The target was a four-helix bundle protein from Bacteroidota.

Target sequence: MAFSNFKKWAAYAKSFKLATDIFRLSISFPKEEKYSLTDQVRRSSRSVCANLAEAFWKRRYPKHFVSKLTDCAGENAETQVWLDFALQSGYITEESHNALTRQAEEVGRLLTWMMNNPQQFELRK

Starting nanobody, numbered sequentially along the chain: EVQLVESGGGLVQPGGSLTLSCAASGSTSVIFFMAWYRQAPGKKRELVAGIFVGGRTFYMDSVKGRFTISRDNAKNSVYLQMNSLRAEDTAVYYCTAYERDPETTTLQDYWGQGTLVTVSS

A model of the two together, with the target as the first chain:
């Protein structure tokens, strides 16, 4: 039985890229943020990916699948909050903030589509 | 449209306490995150504390143990209990709120007008 088809999902690919882009950018964040903003934005962006993997195993039950995707959407929204604070604190440029925000919004649109079309994922397409 | 009304600022002596309040009105969807920023004269604006709809909190290091953020989801209100106040806490404090669009998951942020906290002998 194949276990890893969630890696082919557009939402997974886009959220994974976003998380890795945030990691690379956050390397330059001040040391004072190591256990605060830096930790939080890395955690939330990575959690979108992990929760998508969990959603894969809930596909048999559409309501459970959608519920787990709601968790993904919450983590994705939290990531956007931390990116806003990174901009306000001067840790990232407006250009970087715009780029990362556009990526997060794309992830959000993909998650919304998945939540509205859970039957598409029961058929392993 | 969300409107934020802050209250509770004022003059207090070092070591004293204040409670800031912020009420959000006009919301048609979930207020995902509420927070307090502050800005002292000549300084950059900084996030003081925040609280998510699920109750998880965030604090800047310099206020941990002295400040407590809480929220009342039924009233869409957020509170900042400030204890053991110091001169460096003097600033205009701003309430912020993030409302999530349930269809797109896009966040819209809103800001209050600010309330002045002065810690002085």
């Amino acid at each position: 039985m194949a276990f890893s088809n969630f890696k082919k999902w557009a939402a997974y690919a886009k959220s994974f890229k976003l998380a890795t882009d945030i990691f690379r950018l956050s390397i330059s964040f001040p040391k004072e943020e190591k256990y605060s903003l830096t930790d939080q934005v890395r955690r939330s962006s990575r959690s979108v990916c992990a929760n998508l993997a969990e959603a894969f195993w809930k596909r048999r039950y559409p309501k459970h699948f959608v519920s787990k995707l709601t968790d993904c959407a919450g983590e994705n929204a939290e990531t956007q909050v931390w990116l806003d604070f990174a901009l306000q604190s001067g840790y990232i440029t407006e250009e970087s903030h715009n780029a990362l925000t556009r990526q997060a919004e794309e992830v959000g649109r993909l998650l919304t589509w998945m939540m509205n079309n859970p039957q598409q994922f029961e058929l392993r397409k | 449209e969300v409107q934020l009304v802050e209250s509770g600022g004022g003059l207090v002596q070092p070591g004293g306490s204040l409670t800031l309040s912020c009420a959000a009105s006009g919301s048609t969807s979930v207020i995902f995150f509420m927070a307090w920023y502050r800005q002292a004269p000549g300084k950059k604006r900084e996030l003081v504390a925040g609280i998510f709809v699920g109750g998880r909190t965030f604090y800047m290091d310099s206020v941990k143990g002295r400040f407590t953020i809480s929220r009342d989801n039924a009233k869409n209100s957020v509170y900042l209990q400030m204890n053991s106040l110091r001169a460096e806490d003097t600033a205009v404090y701003y309430c912020t709120a993030y409302e999530r669009d349930p269809e797109t998951t896009t966040l819209q942020d809103y800001w209050g007008q600010g309330t002045l906290v002065t810690v002085s002998s």

All structures and binding outcomes here were computed, not measured.

The first mutant was F32Y+R100Y. In the binder's CDR1, F32 had packed against target G74, A77, E78 and V81, while R100 in CDR3 had grazed target A73 and A77. The binder ended up with worse predicted binding than the starting design, which remained the incumbent. The mutant could not be placed reliably, so contacts offered no explanation.

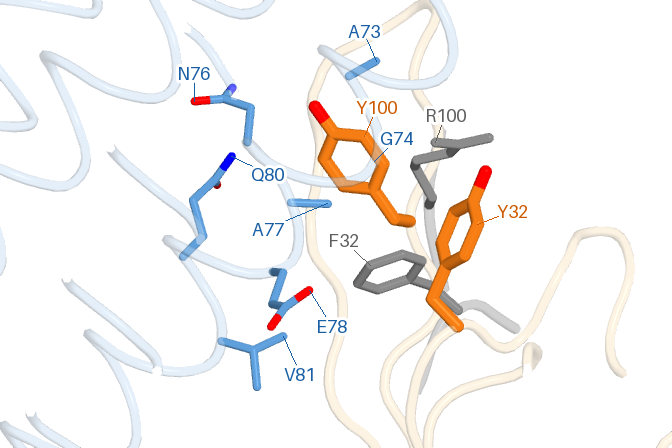
F32Y+R100Y near target A73, G74, A77, E78 and V81, with old side chains gray, new ones orange and target residues blue. Only one of the repeated predictions is pictured each time, with dashes for its possible hydrogen bonds; the text goes by what most predictions agree on, which may be fewer bonds.

F32Y+F52M+T105Y repeated the CDR1 change and also replaced CDR2's F52, which had rested on target E78 and W82, and CDR3's T105, which had brushed target Q80, G108 and T112. This variant showed poorer predicted binding. Its position on the target was uncertain, and no single change could be blamed.

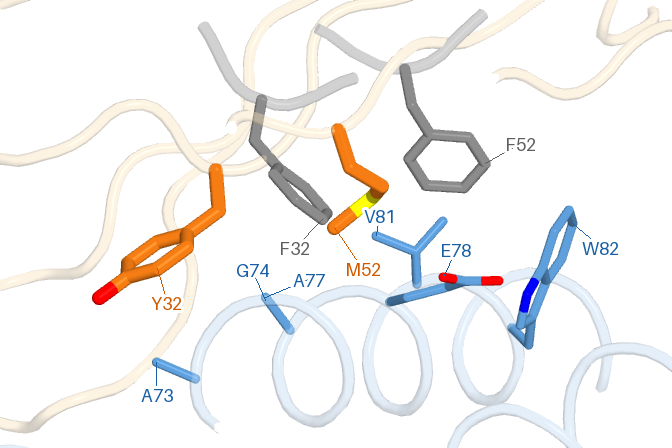
F32Y+F52M near target A77, E78, V81 and W82.

F32Y+F52R+F58P altered the same two phenylalanines plus CDR2's F58, which had lain against target S36 and W82. Under these changes, modelled binding was worse, again without a dependable pose. F32Y was common to all three losses but had not been tested alone.

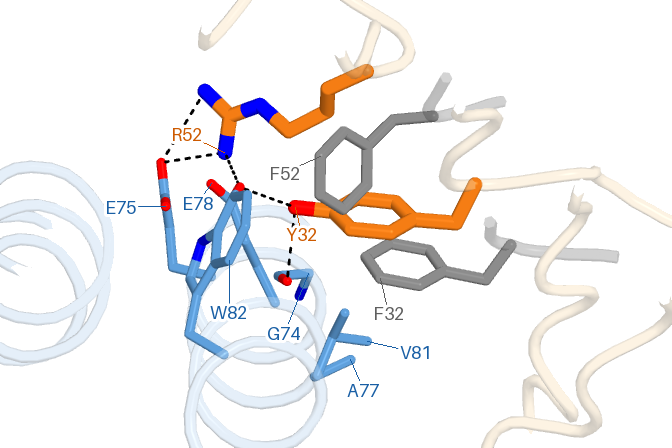
F32Y+F52R near target G74, E78, V81 and W82.

R100L+P102F changed two CDR3 residues: R100, barely reaching target A73 and A77, and P102, which had no stable contact. This mutant probably bound more strongly, according to the prediction, and became the incumbent. L100 packed against target A77 and F102 against target A73, while binder T105 gained hydrogen bonds to target T112 and the backbone of G108. Alanines leave a flat, nonpolar patch on a helix, which likely suited the hydrophobic replacements.

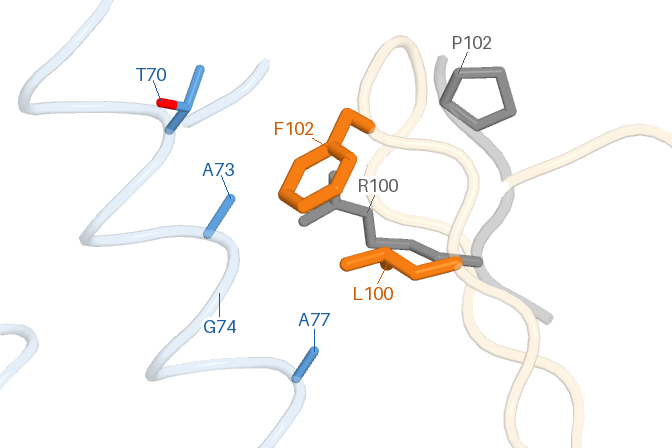
R100L+P102F near target T70, A73, G74 and A77.

F52Y+Y98V added a hydroxyl to the ring on target E78 and W82, and removed a CDR3 tyrosine that had contacted target V81 and hydrogen-bonded to D84. Afterwards, the binder was predicted to hold on far more loosely than the incumbent. No reliable pose emerged, although valine could not have supplied the tyrosine's side-chain hydrogen bond.

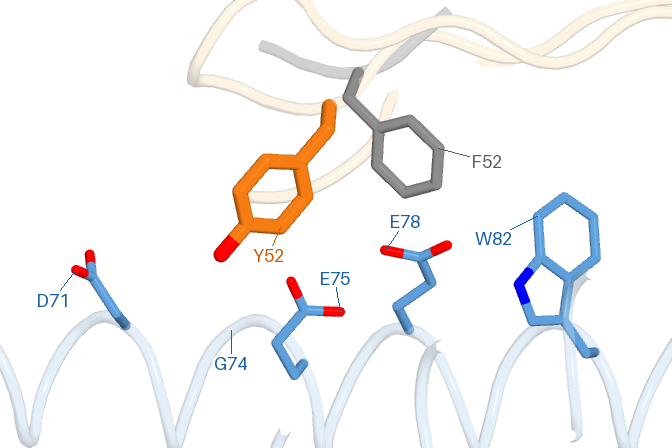
F52Y near target E75, E78 and W82.

T105G+D109K was evaluated next. Binder T105 had touched target A73 and bonded to G108 and T112, while CDR3's D109 had sat near the equally negative target D84. This mutant was predicted to bind more strongly and became the incumbent. G105 hydrogen-bonded to target T112 through its backbone, and K109 formed a salt bridge with target D84. Turning repulsion into attraction was a plausible reason, though the glycine may also have contributed.

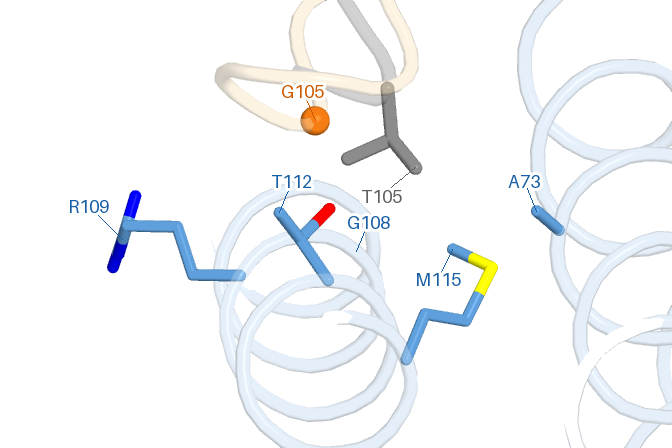
T105G near target A73, G108 and T112.

V53I+F58Y changed CDR2's V53, which lacked a lasting contact, and F58, then resting on target W82. The binder ended up with about the same predicted binding, and neither change was kept. I53 still found no steady partner, while Y58 touched target F85 as well as W82, apparently to little benefit.

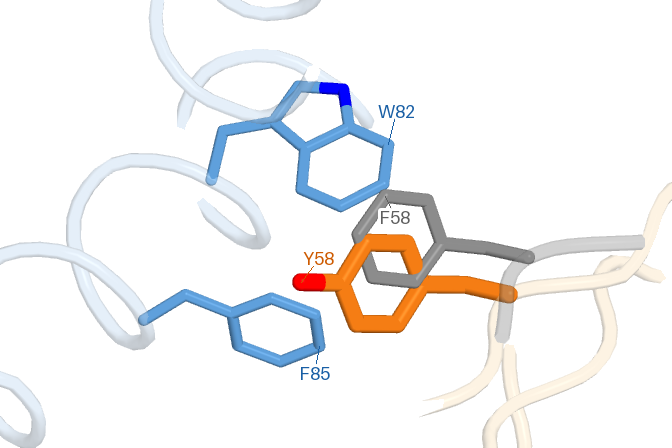
F58Y near target W82 and F85.

F52H+F102V+L107M replaced three packing residues: F52 on target E78 and W82, F102 on target T70 and A73, and CDR3's L107 on target A77 and Q80. The variant showed far poorer predicted binding. H52 only skimmed target E78, V102 traded its packing for a backbone hydrogen bond to target T112, and M107 kept the leucine's partners. Losing two large hydrophobic rings likely outweighed the gains, including a new contact between binder F58 and target Q40.

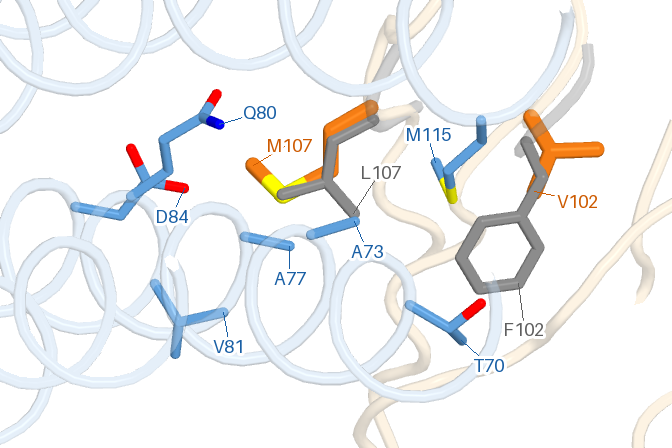
L107M+F102V near target T70, A73, A77 and Q80.

F32N+K109Q removed the ring lying on target G74, A77 and E78 and the lysine paired with target D84. Under these changes, computed binding was worse. Both new amides barely reached those partners. The lost packing, the lost salt bridge or both may have been responsible, despite a new backbone hydrogen bond from binder framework residue R45 to target Q88.

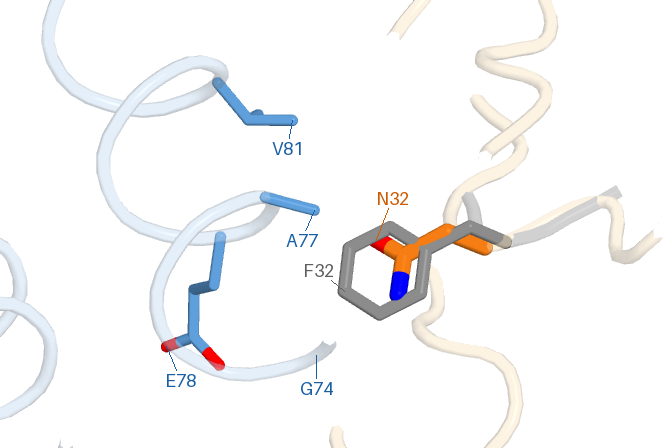
F32N near target G74, A77, E78 and V81.

F32I+L100V+T104E replaced that same ring, the leucine on target A77, and a CDR3 threonine lightly touching target R109 and T112. By the prediction, this mutant probably bound less strongly. I32 retained only target A77, V100 lost steady contact, and E104 merely grazed target R109, forming no salt bridge. Valine may have been too short to reach the alanine patch.

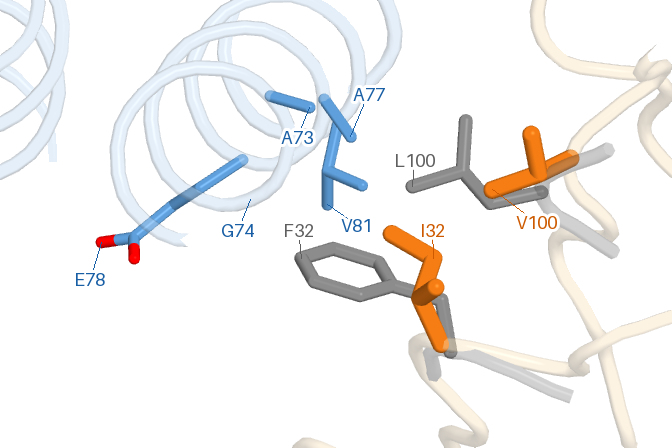
F32I+L100V near target A73, G74, A77 and E78.

F52M+F58Y changed both CDR2 rings on target W82, of which F52 had also covered target E78. After this pair, the modelled binder held on more loosely than the incumbent. M52 kept target E78 but lost W82, while Y58 lay against target Q40 and W82. Because F58Y had been tolerated earlier, the missing ring at 52 was the likelier cause.

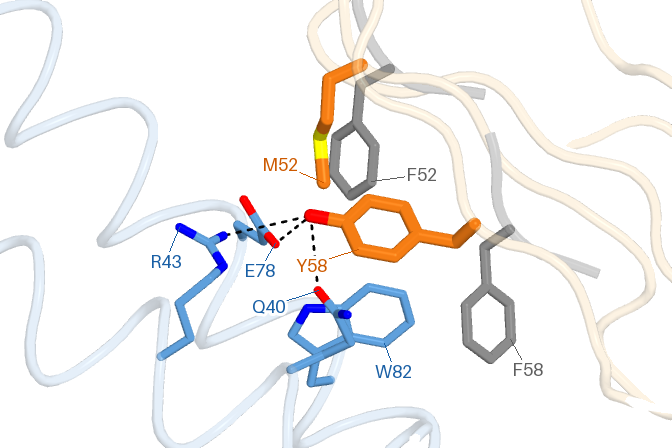
F58Y+F52M near target Q40, E78 and W82.

F32Q+F33V+F58Y was then evaluated. In CDR1, F32 had covered target G74, A77 and E78, and F33 target V81 and F85; F58 had touched target W82. This mutant was predicted to bind far more strongly and became the incumbent. Q32 kept only target A77 and V33 only target V81, but Y58 hydrogen-bonded to target E33 and packed against E33, L37, W82 and F85. Binder F52 also gained target V81 and F85, and binder R56 settled against target Q40. Smaller CDR1 side chains may have let CDR2 sit closer, since F58Y had brought no gain in its earlier combinations.

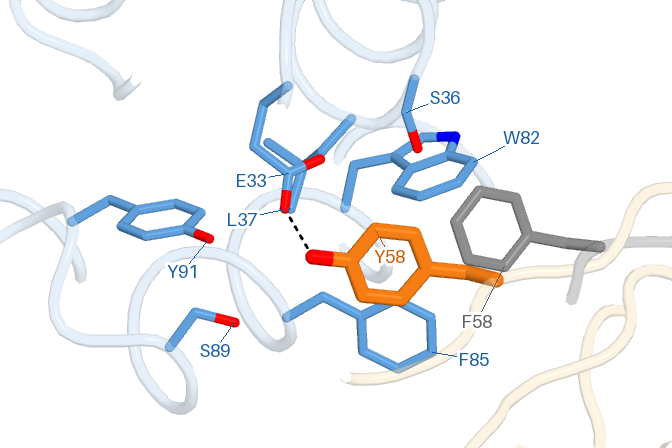
F58Y near target E33, L37, W82 and F85.

Q32F+G50M+G105Q restored the ring where glutamine had touched target A77 and replaced two glycines: CDR2's G50, just reaching target F85, and G105, bonded to target T112. The binder ended up with far worse predicted binding. F32 regained target G74 and E78, M50 pressed on target V81, W82 and F85, and Q105 met target G108 but lost the hydrogen bond. The pose shifted, taking V33 off target V81 and F52 off target V81 and W82. The added bulk probably disrupted a close fit.

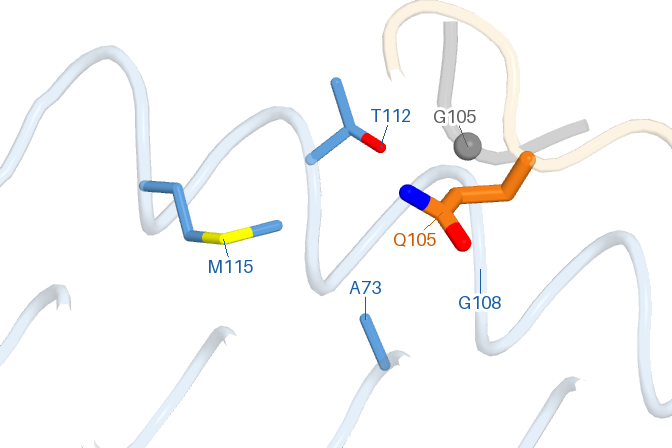
G105Q near target A73, G108 and T112.

F52W+F102Y enlarged two rings, F52 on target E78, V81, W82 and F85, and F102 on target T70 and A73. This variant showed poorer predicted binding. Both rings kept their partners, and Y102 added a backbone hydrogen bond to target T112, but binder Q32 lost target A77 and binder R56 lost target W82. Accommodating larger rings may have disturbed those contacts.

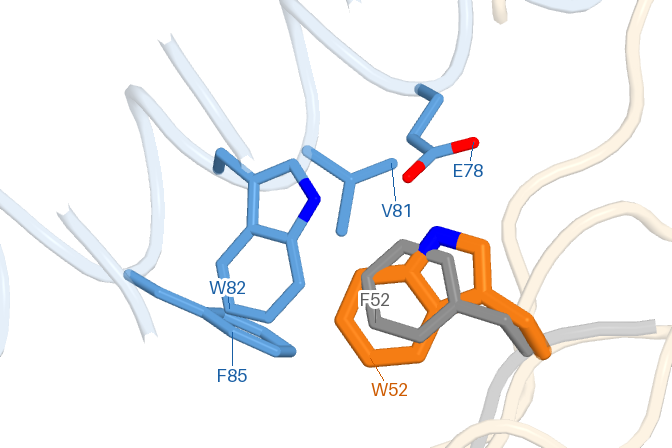
F52W near target E78, V81, W82 and F85.

Y98R+L100N replaced the tyrosine on target V81 and D84 and the leucine on target A73 and A77. Predicted binding was essentially unaffected, and the incumbent stayed. R98 kept target V81 and formed a salt bridge with D84, while binder K109 lost its own. N100 retained target A77 and hydrogen-bonded to the A73 backbone. Binder L47 and Y58 gained hydrogen bonds to target Q88 and S89, respectively. The exchanges apparently balanced out.

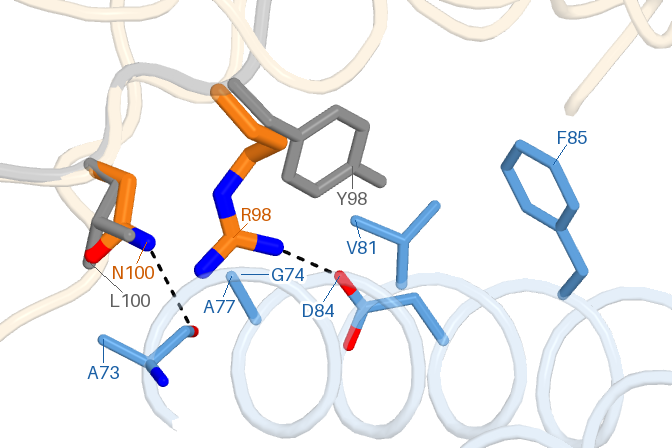
Y98R+L100N near target A73, A77, V81 and D84.

R56H+T104E changed a CDR2 arginine that had hydrogen-bonded to target Q40, touched W82 and sat near positive R43, along with the threonine grazing target T112. The variant was expected to bind about as strongly as the incumbent and was not kept. H56 retained only packing on target Q40, E104 stayed peripheral, and binder F102 gained a backbone hydrogen bond to target T112. Relief of charge repulsion may have offset the lost contacts.

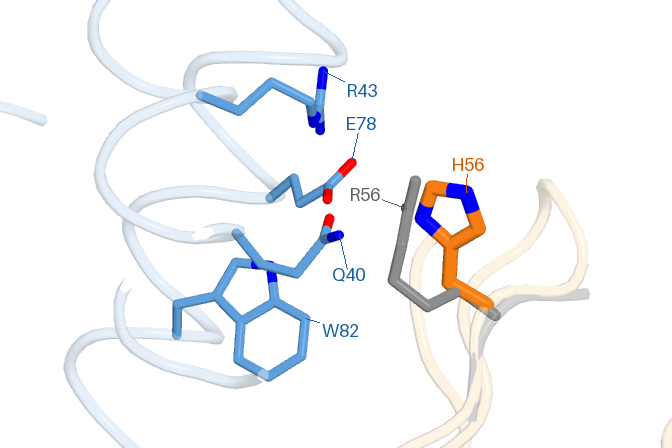
R56H near target Q40, R43 and W82.

The best design combined F32Q+F33V+F58Y+R100L+P102F+T105G+D109K and was predicted to bind far better than the start, with a confidently modelled interface.

Final sequence: EVQLVESGGGLVQPGGSLTLSCAASGSTSVIQVMAWYRQAPGKKRELVAGIFVGGRTYYMDSVKGRFTISRDNAKNSVYLQMNSLRAEDTAVYYCTAYELDFETGTLQKYWGQGTLVTVSS

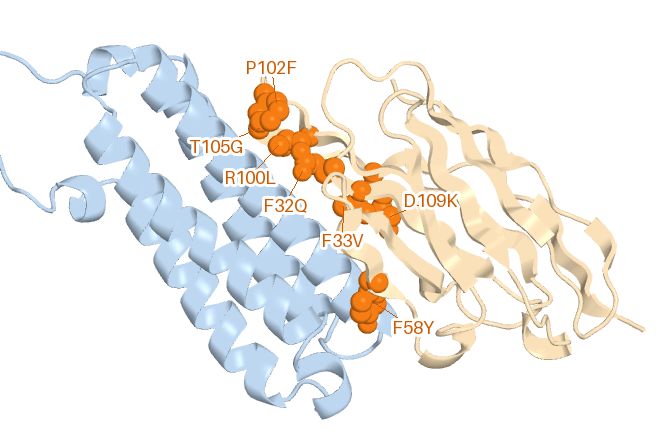
The final complex, with the target pale blue, the binder pale orange and side chains differing from the start as orange spheres.

The predictions favored aromatic CDR2 residues over target V81, W82 and F85: phenylalanine at binder position 52 and tyrosine at 58, which also bonded to target E33, accompanied by the smaller Q32 and V33 in CDR1. In CDR3, they favored hydrophobic L100, F102 and L107 along target T70, A73, A77 and Q80, glycine at 105 beside target T112, and hydrogen-bond donors or positive charge at 98 and 109 facing target D84. Polar N100 was tolerated alongside R98.

The changes to avoid, all inferred from combined mutants, were replacing F52, shortening 100 or 102 to valine, placing negative charge beside target D84, and adding bulk together at binder positions 32, 50 and 105.